Q: Which surface of the target, the addiction module toxin RelE from Coriobacteriia, does this antibody Fv cover?

Target: MNYTEGFLDDAAAIWSERVKRSLVQALAALESFPEIGSTDVADSIRERYGSEVRKMTVGSFILVYEYDRTADEVWVYGLVPMRRAR

Starting binder: VH: EVQLVESGGGLVKPGGSLRLSCAASGFTLSYYRMHWVRQTPEKRLEWVATISLGGSKTYFPDSVKGRFTISRDNAKNSLYLQMNSLRAEDTAVYYCARSNLLGDVVIGVAMDVWGQGTTVTVSS VL: DIVMTQTPLSLSVTPGQPASISCKSSQRSVNKHGERLLNWYLQKPGQSPQLLIYYVSKRFSGVPDRFSGSGSGTDFTLKISRVEAEDVGVYYCMQKFQGLYTFGGGTKVEIK

A model of the two together, with the target as the first chain:
Amino acid sequence: MNYTEGFLDDAAAIWSERVKRSLVQALAALESFPEIGSTDVADSIRERYGSEVRKMTVGSFILVYEYDRTADEVWVYGLVPMRRAR
Amino acid sequence: EVQLVESGGGLVKPGGSLRLSCAASGFTLSYYRMHWVRQTPEKRLEWVATISLGGSKTYFPDSVKGRFTISRDNAKNSLYLQMNSLRAEDTAVYYCARSNLLGDVVIGVAMDVWGQGTTVTVSS
Amino acid sequence: DIVMTQTPLSLSVTPGQPASISCKSSQRSVNKHGERLLNWYLQKPGQSPQLLIYYVSKRFSGVPDRFSGSGSGTDFTLKISRVEAEDVGVYYCMQKFQGLYTFGGGTKVEIK
């Protein structure tokens, strides 16, 4: 599991301990099941993060990530408010 | 105070086994990716094991794969390294280390808290 | 496998003078974000390693601003603008590459 600087900046802006705990739980699930997220992402998300990204809901946010099956690596790209993920 | 304390090191013969423990205090272990890193007598640092946040995934370099096992007991806030089929080249100081994802500093793959280490000597 | 090569192996510095440590990886990351997964650690005499720099250039909490990191691709540098007595120890770079954590061989910094 790898985290980009963009994701770290997004995560550092979170002030809610409940959202932080949900994020940790989501990342743990993702490490076990890297294809659990939806490929049905908005065009704005694909433009920003790439065409191969998936999404997971974390509270009022969307966790954006990519699973590289060849390398068996997950790349976590961002944590975006749902209103901006449309 | 966030702290990691290793124990269980000692002298063991080649082919023997040893189990190391790492006790965490001041934080909840289950929220963190945990590692074992060893320092050889030549002062080289070598990564030897990682366990995922949820404990479902473990990772090892080829040098120890199949011989070493990493586990965690979240109820005891403790991390373990089971070392089997020990070799002379496994002689090192063994550290446990934490990767912090969330806190006052988000560091991803960096290891922000290290224990003091426990010494393993594999010798005839 | 990736190899992280540090130079010099040791350096002896007059207090107040700058120091520079190089770290070079044997392979370039395939993912453009992967080269950023480079960290620096200091091990002071008799102590465990401690984190100094993560993500190439970000200082860890409590690390003085005389420490700076830079680099890209396969070439990375740690600079100390003015070396102090408390900066003595062994410096290690570390990169995560394809699920493996690889440390450099270390650079010993001493005061002359």
């Amino acid at each position: 599991m790898n985290y980009t600087e963009g994701f770290l900046d997004d995560a550092a802006a979170i002030w809610s301990e409940r959202v932080k705990r949900s994020l940790v739980q989501a990342l743990a699930a993702l490490e076990s099941f890297p294809e659990i997220g939806s490929t049905d992402v908005a065009d704005s998300i694909r433009e920003r993060y790439g065409s191969e990204v998936r999404k997971m809901t974390v509270g009022s946010f969307i966790l954006v990530y990519e699973y590289d099956r060849t390398a068996d690596e997950v790349w976590v790209y961002g944590l975006v408010p749902m209103r901006r993920a449309r | 105070e966030v702290q990691l304390v290793e124990s269980g090191g000692g002298l063991v013969k080649p082919g023997g086994s040893l189990r190391l423990s790492c006790a965490a205090s001041g934080f909840t272990l289950s929220y963190y990716r945990m590692h074992w890193v060893r320092q050889t007598p030549e002062k080289r640092l070598e990564w030897v094991a990682t366990i995922s946040l949820g404990g479902s995934k473990t990772y090892f370099p080829d040098s120890v794969k199949g011989r070493f096992t990493i586990s965690r007991d979240n109820a005891k806030n403790s991390l373990y390294l089971q070392m089997n089929s020990l070799r002379a080249e496994d002689t090192a100081v063994y550290y446990c280390a934490r990767s912090n994802l969330l806190g006052d500093v988000v560091i991803g793959v960096a290891m922000d808290v290290w224990g003091q280490g426990t010494t393993v000597t594999v010798s005839s | 496998d990736i190899v992280m090569t540090q130079t010099p192996l040791s350096l002896s510095v007059t207090p107040g003078q700058p120091a520079s440590i190089s770290c070079k990886s044997s392979q370039r990351s395939v993912n453009k974000h992967g080269e950023r997964l480079l960290n620096w650690y200091l091990q002071k005499p008799g102590q465990s390693p401690q984190l100094l720099i993560y993500y190439v250039s970000k200082r860890f909490s409590g690390v003085p601003d005389r420490f700076s990191g830079s680099g890209s691709g396969t070439d990375f540098t740690l600079k100390i603008s003015r070396v102090e007595a408390e900066d003595v120890g062994v410096y290690y770079c570390m990169q995560k590459f394809q699920g493996l954590y690889t440390f450099g061989g270390g650079t010993k910094v001493e005061i002359k």

A: The heavy chain lies mainly on the helix running through K20, V24 and E31. The light chain covers the N-terminus and the strand bearing W75 and Y77. H: and L: mark the binder's heavy and light chains, numbered sequentially, and target residues have no prefix. However plausible, all structures and binding effects here are computed rather than measured.

Q: Suppose the first trial introduces H:V106Y + L:Y55T. Does the Fv become a poorer binder?

A: Yes, a far poorer one in prediction, so the starting design stays. H:V106 rests against L8, while L:Y55 hydrogen-bonds to the Y3 backbone and touches T4, E5 and L8. The variant cannot be placed reliably on the target. Losing one ring and crowding in another are both possible causes.

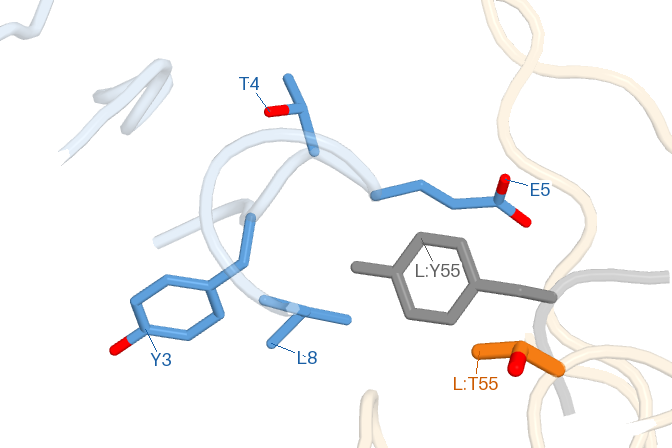
L:Y55T is shown with the old side chain in gray, the new one in orange, and target residues Y3, T4, E5 and L8 in blue. Dashes in these pictures mark polar contacts in a single prediction; the text counts only contacts that most of the models share.

Q: Does H:Y31F + L:G99N bind more tightly or more loosely than the start?

A: More tightly, as modelled, and both substitutions carry forward. H:F31 still packs against V24 without the hydroxyl. L:N99 gives up glycine's backbone hydrogen bond to E73 and only grazes A71 and D72. Elsewhere H:K57 gains a salt bridge to D72, and H:Y59 loses its hydrogen bond to E31. Neither substitution can be credited alone.

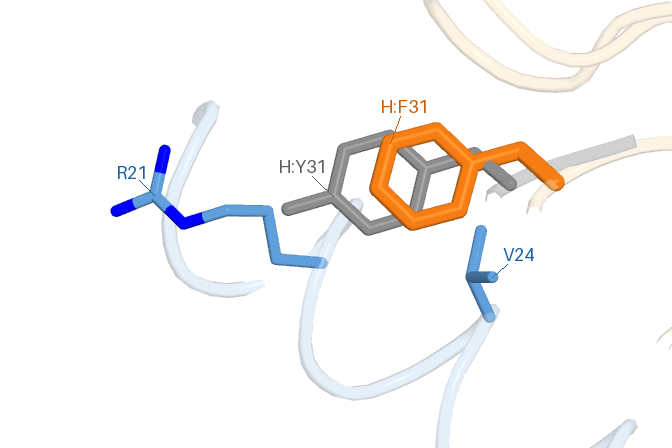
H:Y31F is shown beside target residues R21 and V24.

Q: Consider H:G54D + H:L102F. Does it raise, lower or preserve binding?

A: It raises predicted binding and becomes the best design so far. H:F102 reaches K20 as well as L23 and V24, which leucine already touches, so a broad ring may cover this helix face better. H:D54 brushes A28, where glycine has no lasting contact. The H:Y59 bond to E31 returns, and the H:K57 bridge goes.

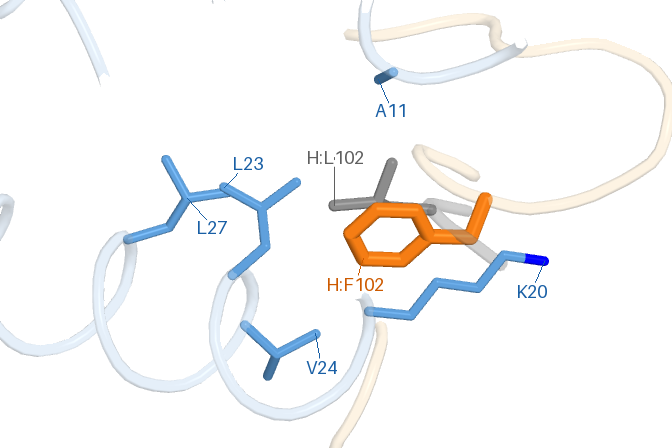
H:L102F is shown with target residues A11, K20, L23, V24 and L27.

Q: Suppose H:Y32S + H:V106K + H:I107T + H:V109D is added. Is the binder poorer?

A: No, it is predicted to be better, and all four are kept. H:K106 retains valine's contacts with L8 and A12, presumably through its hydrocarbon stem, but drops A11. The other three positions touch the target faintly or not at all, before and after. Elsewhere L:N99 gains a hydrogen bond to the M1 backbone, while L:R36 loses its salt bridge to E5. These mixed changes do not clearly explain the gain.

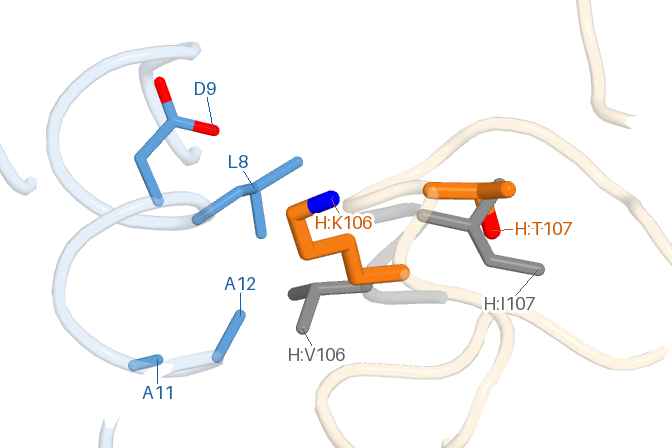
H:V106K + H:I107T is shown near target residues L8, D9, A11 and A12.

Q: Is binding tighter or looser with L:S29P + L:K32R?

A: Tighter, by prediction, making this the best design so far. L:R32 trades lysine's salt bridge with E66 for a hydrogen bond to the Y49 backbone. In the same loop, L:N31 bonds to Y77, L:H33 regains T4 and L:R36 regains E5. Neither L:S29 nor L:P29 makes a lasting contact, though proline may help set the loop's shape.

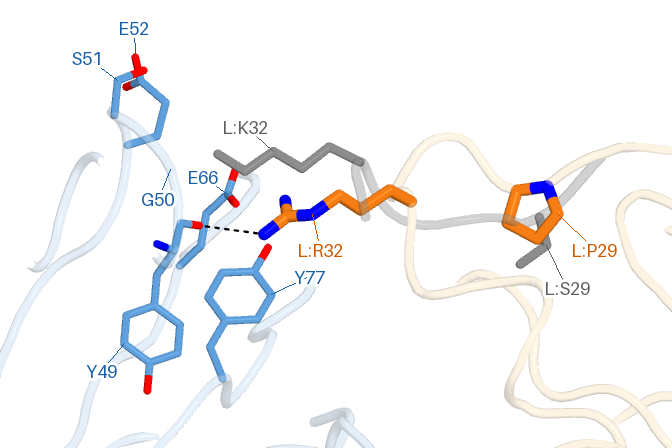
L:S29P + L:K32R is shown with target residues including Y49, E66 and Y77.

Q: Consider H:K106I + L:N99H. What happens to binding?

A: It is roughly preserved in the prediction, and the pair is not adopted. H:I106 touches A11 where lysine touches A12. L:H99 keeps the hydrogen bond to the D72 backbone but loses the one to M1. Both positions seem to allow some variety.

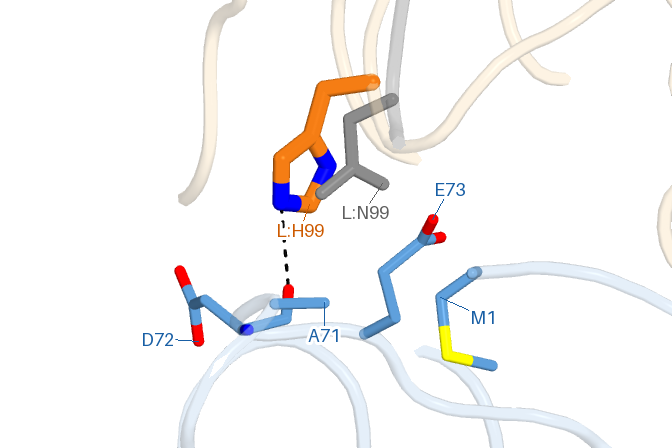
L:N99H is shown with target residues M1, A71, D72 and E73.

Q: Would H:F31Y + L:N31D make a poorer binder?

A: No, it is modelled as about equally good, so the best design so far stands. The restored hydroxyl of H:Y31 hydrogen-bonds to E17, and the residue adds K20 to its contacts with R21 and V24. L:D31 stays against W75 but loses the bond to Y77. Gain and loss may cancel.

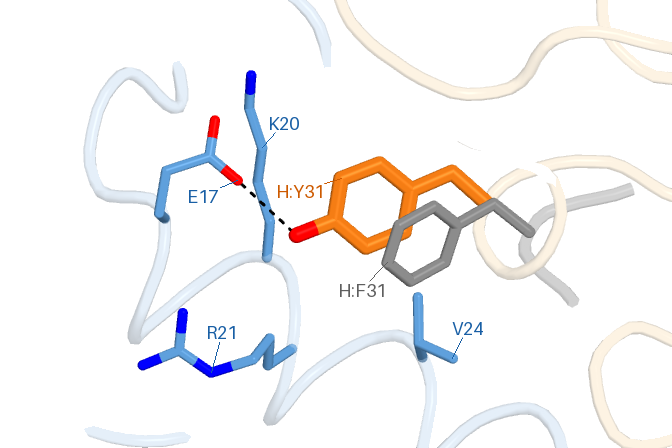
H:F31Y is shown with target residues E17, K20, R21 and V24.

Q: Does the H:V105L + L:N31T variant bind more tightly or more loosely?

A: More loosely, as computed, and it is dropped. Neither H:V105 nor H:L105 holds a contact with the target. L:T31 loses the Y77 bond and scarcely reaches W75, and its neighbour L:R32 lets go of Y49. Branched threonine may fit this loop poorly, although the trial does not isolate it.

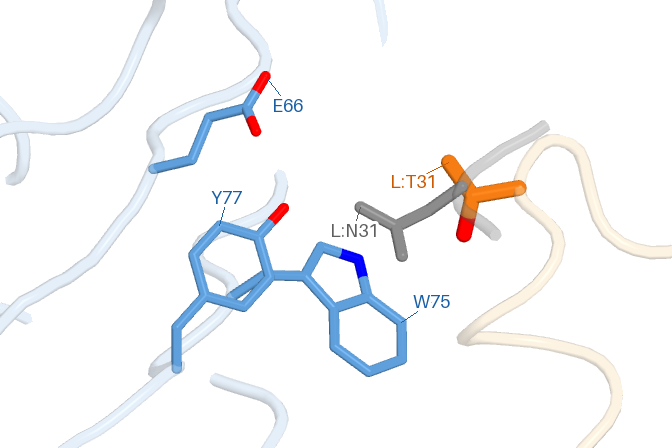
L:N31T is shown beside target residues E66, W75 and Y77.

Q: Consider H:F31Y + H:L101M + L:N31M + L:Y55W. Does binding rise, fall or hold?

A: Predicted binding falls, and none is kept. H:Y31 bonds to E17, and H:M101 adds L27 to leucine's contact with Y3. However, L:M31 leaves W75 and Y77, while L:W55 keeps E5 and L8 but loses T4 and the bond to the Y3 backbone. The light-chain losses plausibly outweigh the heavy-chain gains.

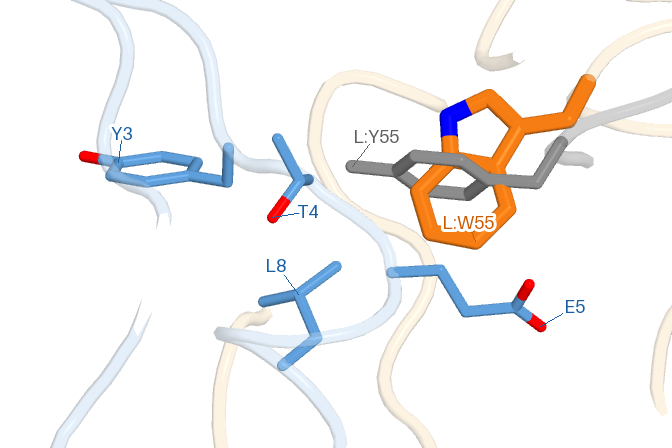
L:Y55W is shown with target residues Y3, T4, E5 and L8.

Q: Suppose L:L37V + L:K96D is present. Is the binder poorer?

A: Yes, far poorer in prediction, so it is set aside. L:L37 packs against N2 and W75, and L:K96 hydrogen-bonds to N2 and the M1 backbone. No dependable bound structure emerges for the variant. Valine has less reach than leucine, and aspartate cannot donate hydrogen bonds as lysine does, so either could undermine the hold on the N-terminus.

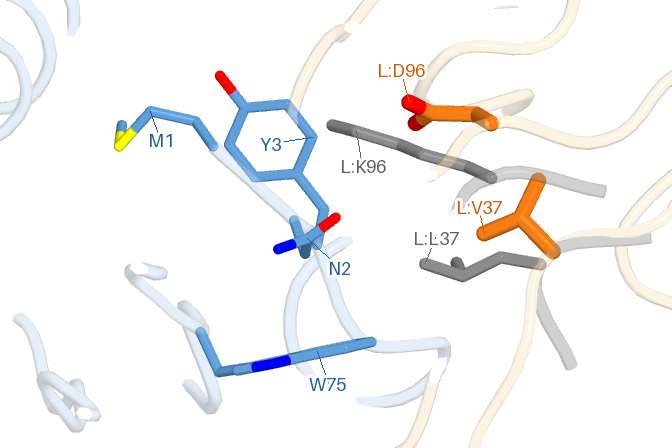
L:L37V + L:K96D is shown with target residues M1, N2, Y3 and W75.

Q: Does L:N31L + L:H33S tighten or loosen binding?

A: It is expected to loosen it and is not retained. L:L31 still touches W75, but its side chain cannot hydrogen-bond to Y77. L:S33 touches only W75, whereas histidine spans T4, W75 and Y77. L:R32 also loses Y49. This aromatic patch may prefer a ring with a polar neighbour.

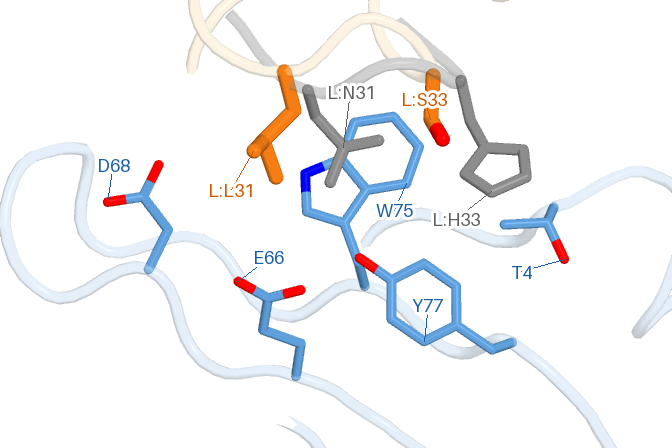
L:N31L + L:H33S is shown with target residues including T4, W75 and Y77.

Q: Consider H:G108D + L:R36S. Is binding raised, lowered or preserved?

A: It is sharply lowered in the model, and the pair is rejected. H:G108 lightly touches Y3 and L8, so aspartate, which grazes only Y3, brings charge near a largely nonpolar spot. L:S36 loses the salt bridge to E5. That bridge also disappears in an earlier trial that improves, so its loss alone probably does not explain the drop.

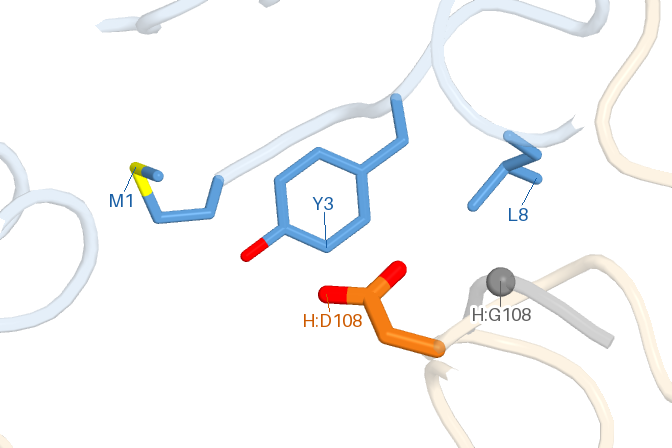
H:G108D is shown near target residues M1, Y3 and L8.

Q: Suppose the design carries H:F31Y + H:F102L + H:K106G + L:N31S. Does it bind less well?

A: No, predicted binding is about the same, and the best design so far stays. H:L102 loses V24, H:G106 loses A12, and L:S31 keeps W75 without bonding to Y77. New hydrogen bonds from H:Y31 to E17 and from L:H33 to Y77 may compensate.

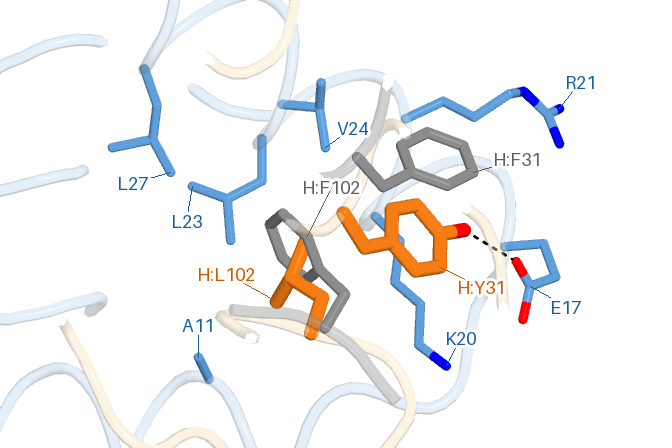
H:F31Y + H:F102L is shown with target residues including E17, K20, L23 and V24.

Q: Is H:L53F + H:D54S + L:N31T + L:R32K a tighter or a looser binder?

A: A much looser one, as modelled, and it goes no further. H:F53 adds L27 to leucine's contact with V24, but H:S54 has less contact with A28 than aspartate does. L:T31 again loses Y77 and most of its contact with W75, and L:K32 returns from Y49 to E66. Nearby contacts with T4 and E5 also go, suggesting a disturbed light-chain loop.

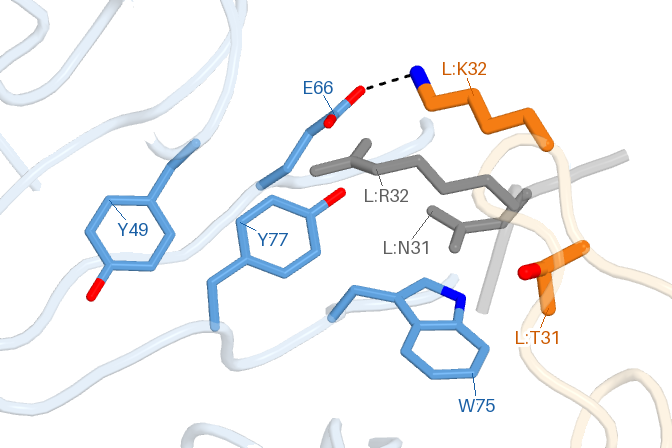
L:N31T + L:R32K is shown with target residues Y49, E66, W75 and Y77.

Q: Consider H:F31Y + H:S52I. How does binding respond?

A: It is predicted to hold about level, so neither is adopted. H:I52 packs against A28 and E31, where serine only brushes E31. H:Y31 keeps V24 but loses R21, and here makes no bond to E17. The extra packing brings no evident net benefit.

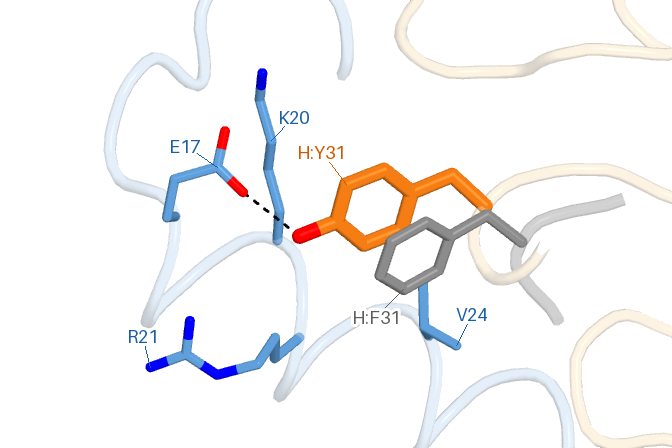
H:F31Y is shown near target residues E17, K20, R21 and V24.

Q: Would L:N31L + L:Q98Y leave the binder poorer?

A: Yes, far poorer by prediction, and the pair is discarded. L:L31 again keeps W75 without the Y77 bond. L:Y98 lies against A71 and E73 but lacks glutamine's backbone hydrogen bond to E73. Contacts with Y49, T4 and N2 are lost elsewhere, so the new side chains may shift how the light chain sits.

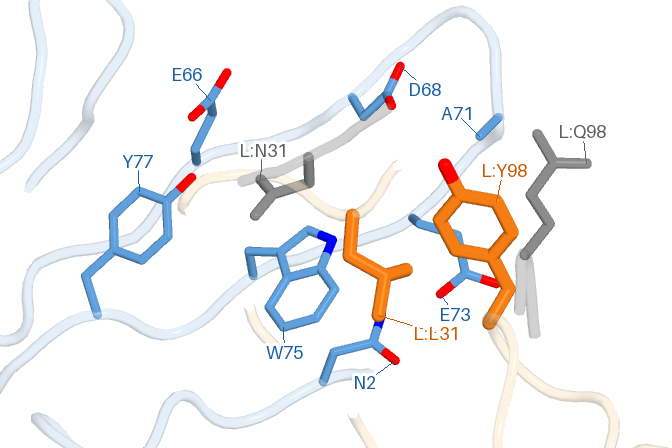
L:N31L + L:Q98Y is shown with target residues including A71, E73, W75 and Y77.

Q: Does H:K57L + L:R32E bind more tightly or more loosely than the best design so far?

A: Far more loosely, as computed, so it is not kept. H:K57 lies against E31 and S32, and L:R32 bonds to the Y49 backbone. The variant's placement is too uncertain to assign contacts. Both substitutions remove positive charge near acidic target residues, and L:E32 may also be repelled by E66.

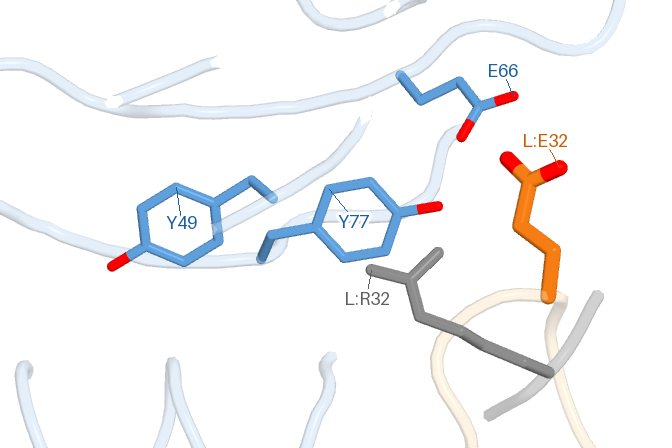
L:R32E, laid onto the earlier design's pose, is shown with target residues Y49, E66 and Y77.

Q: Which design is best overall?

A: The one from the fifth trial, predicted to bind far better than the start, with a confidently modelled interface. It carries H:Y31F + H:Y32S + H:G54D + H:L102F + H:V106K + H:I107T + H:V109D + L:S29P + L:K32R + L:G99N.

Its sequence is: VH: EVQLVESGGGLVKPGGSLRLSCAASGFTLSFSRMHWVRQTPEKRLEWVATISLDGSKTYFPDSVKGRFTISRDNAKNSLYLQMNSLRAEDTAVYYCARSNLFGDVKTGDAMDVWGQGTTVTVSS VL: DIVMTQTPLSLSVTPGQPASISCKSSQRPVNRHGERLLNWYLQKPGQSPQLLIYYVSKRFSGVPDRFSGSGSGTDFTLKISRVEAEDVGVYYCMQKFQNLYTFGGGTKVEIK

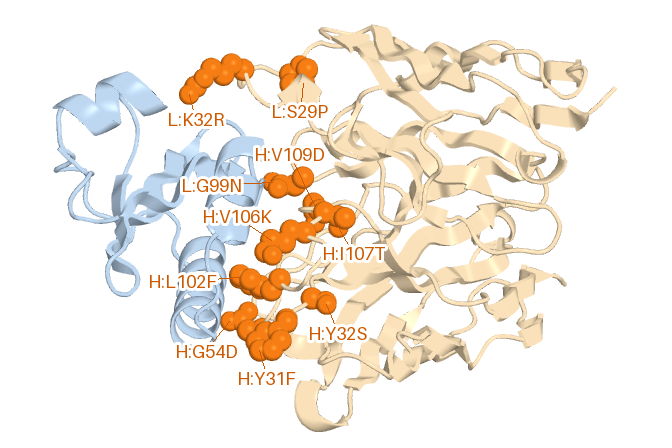
The whole final complex is shown with the target in pale blue, the binder in pale orange, and side chains that differ from the start as orange spheres.

Q: What does this target want from a binder?

A: On the helix, the predictions favor nonpolar packing around L23 and V24, from an aromatic ring at H:31, leucine at H:53 and phenylalanine or leucine at H:102. H:R33, H:S56 and H:Y59, which no trial varies, supply polar partners for E31 and S32. H:106 appears tolerant of lysine, isoleucine or glycine.

At the N-terminus and strand, they favor the hydrogen-bond donors L:Y55 and L:K96, packing from L:H33 and L:L37, and L:Q98 beside E73. L:31 seems to suit a small, polar side chain without threonine's early branch: asparagine is retained, and variants with aspartate or serine hold level.

They disfavor variants with threonine, leucine or methionine at L:31, aspartate at H:108, or loss of positive charge at H:57, L:32, L:36 or L:96. Because every trial combines substitutions, each single-position preference remains an inference.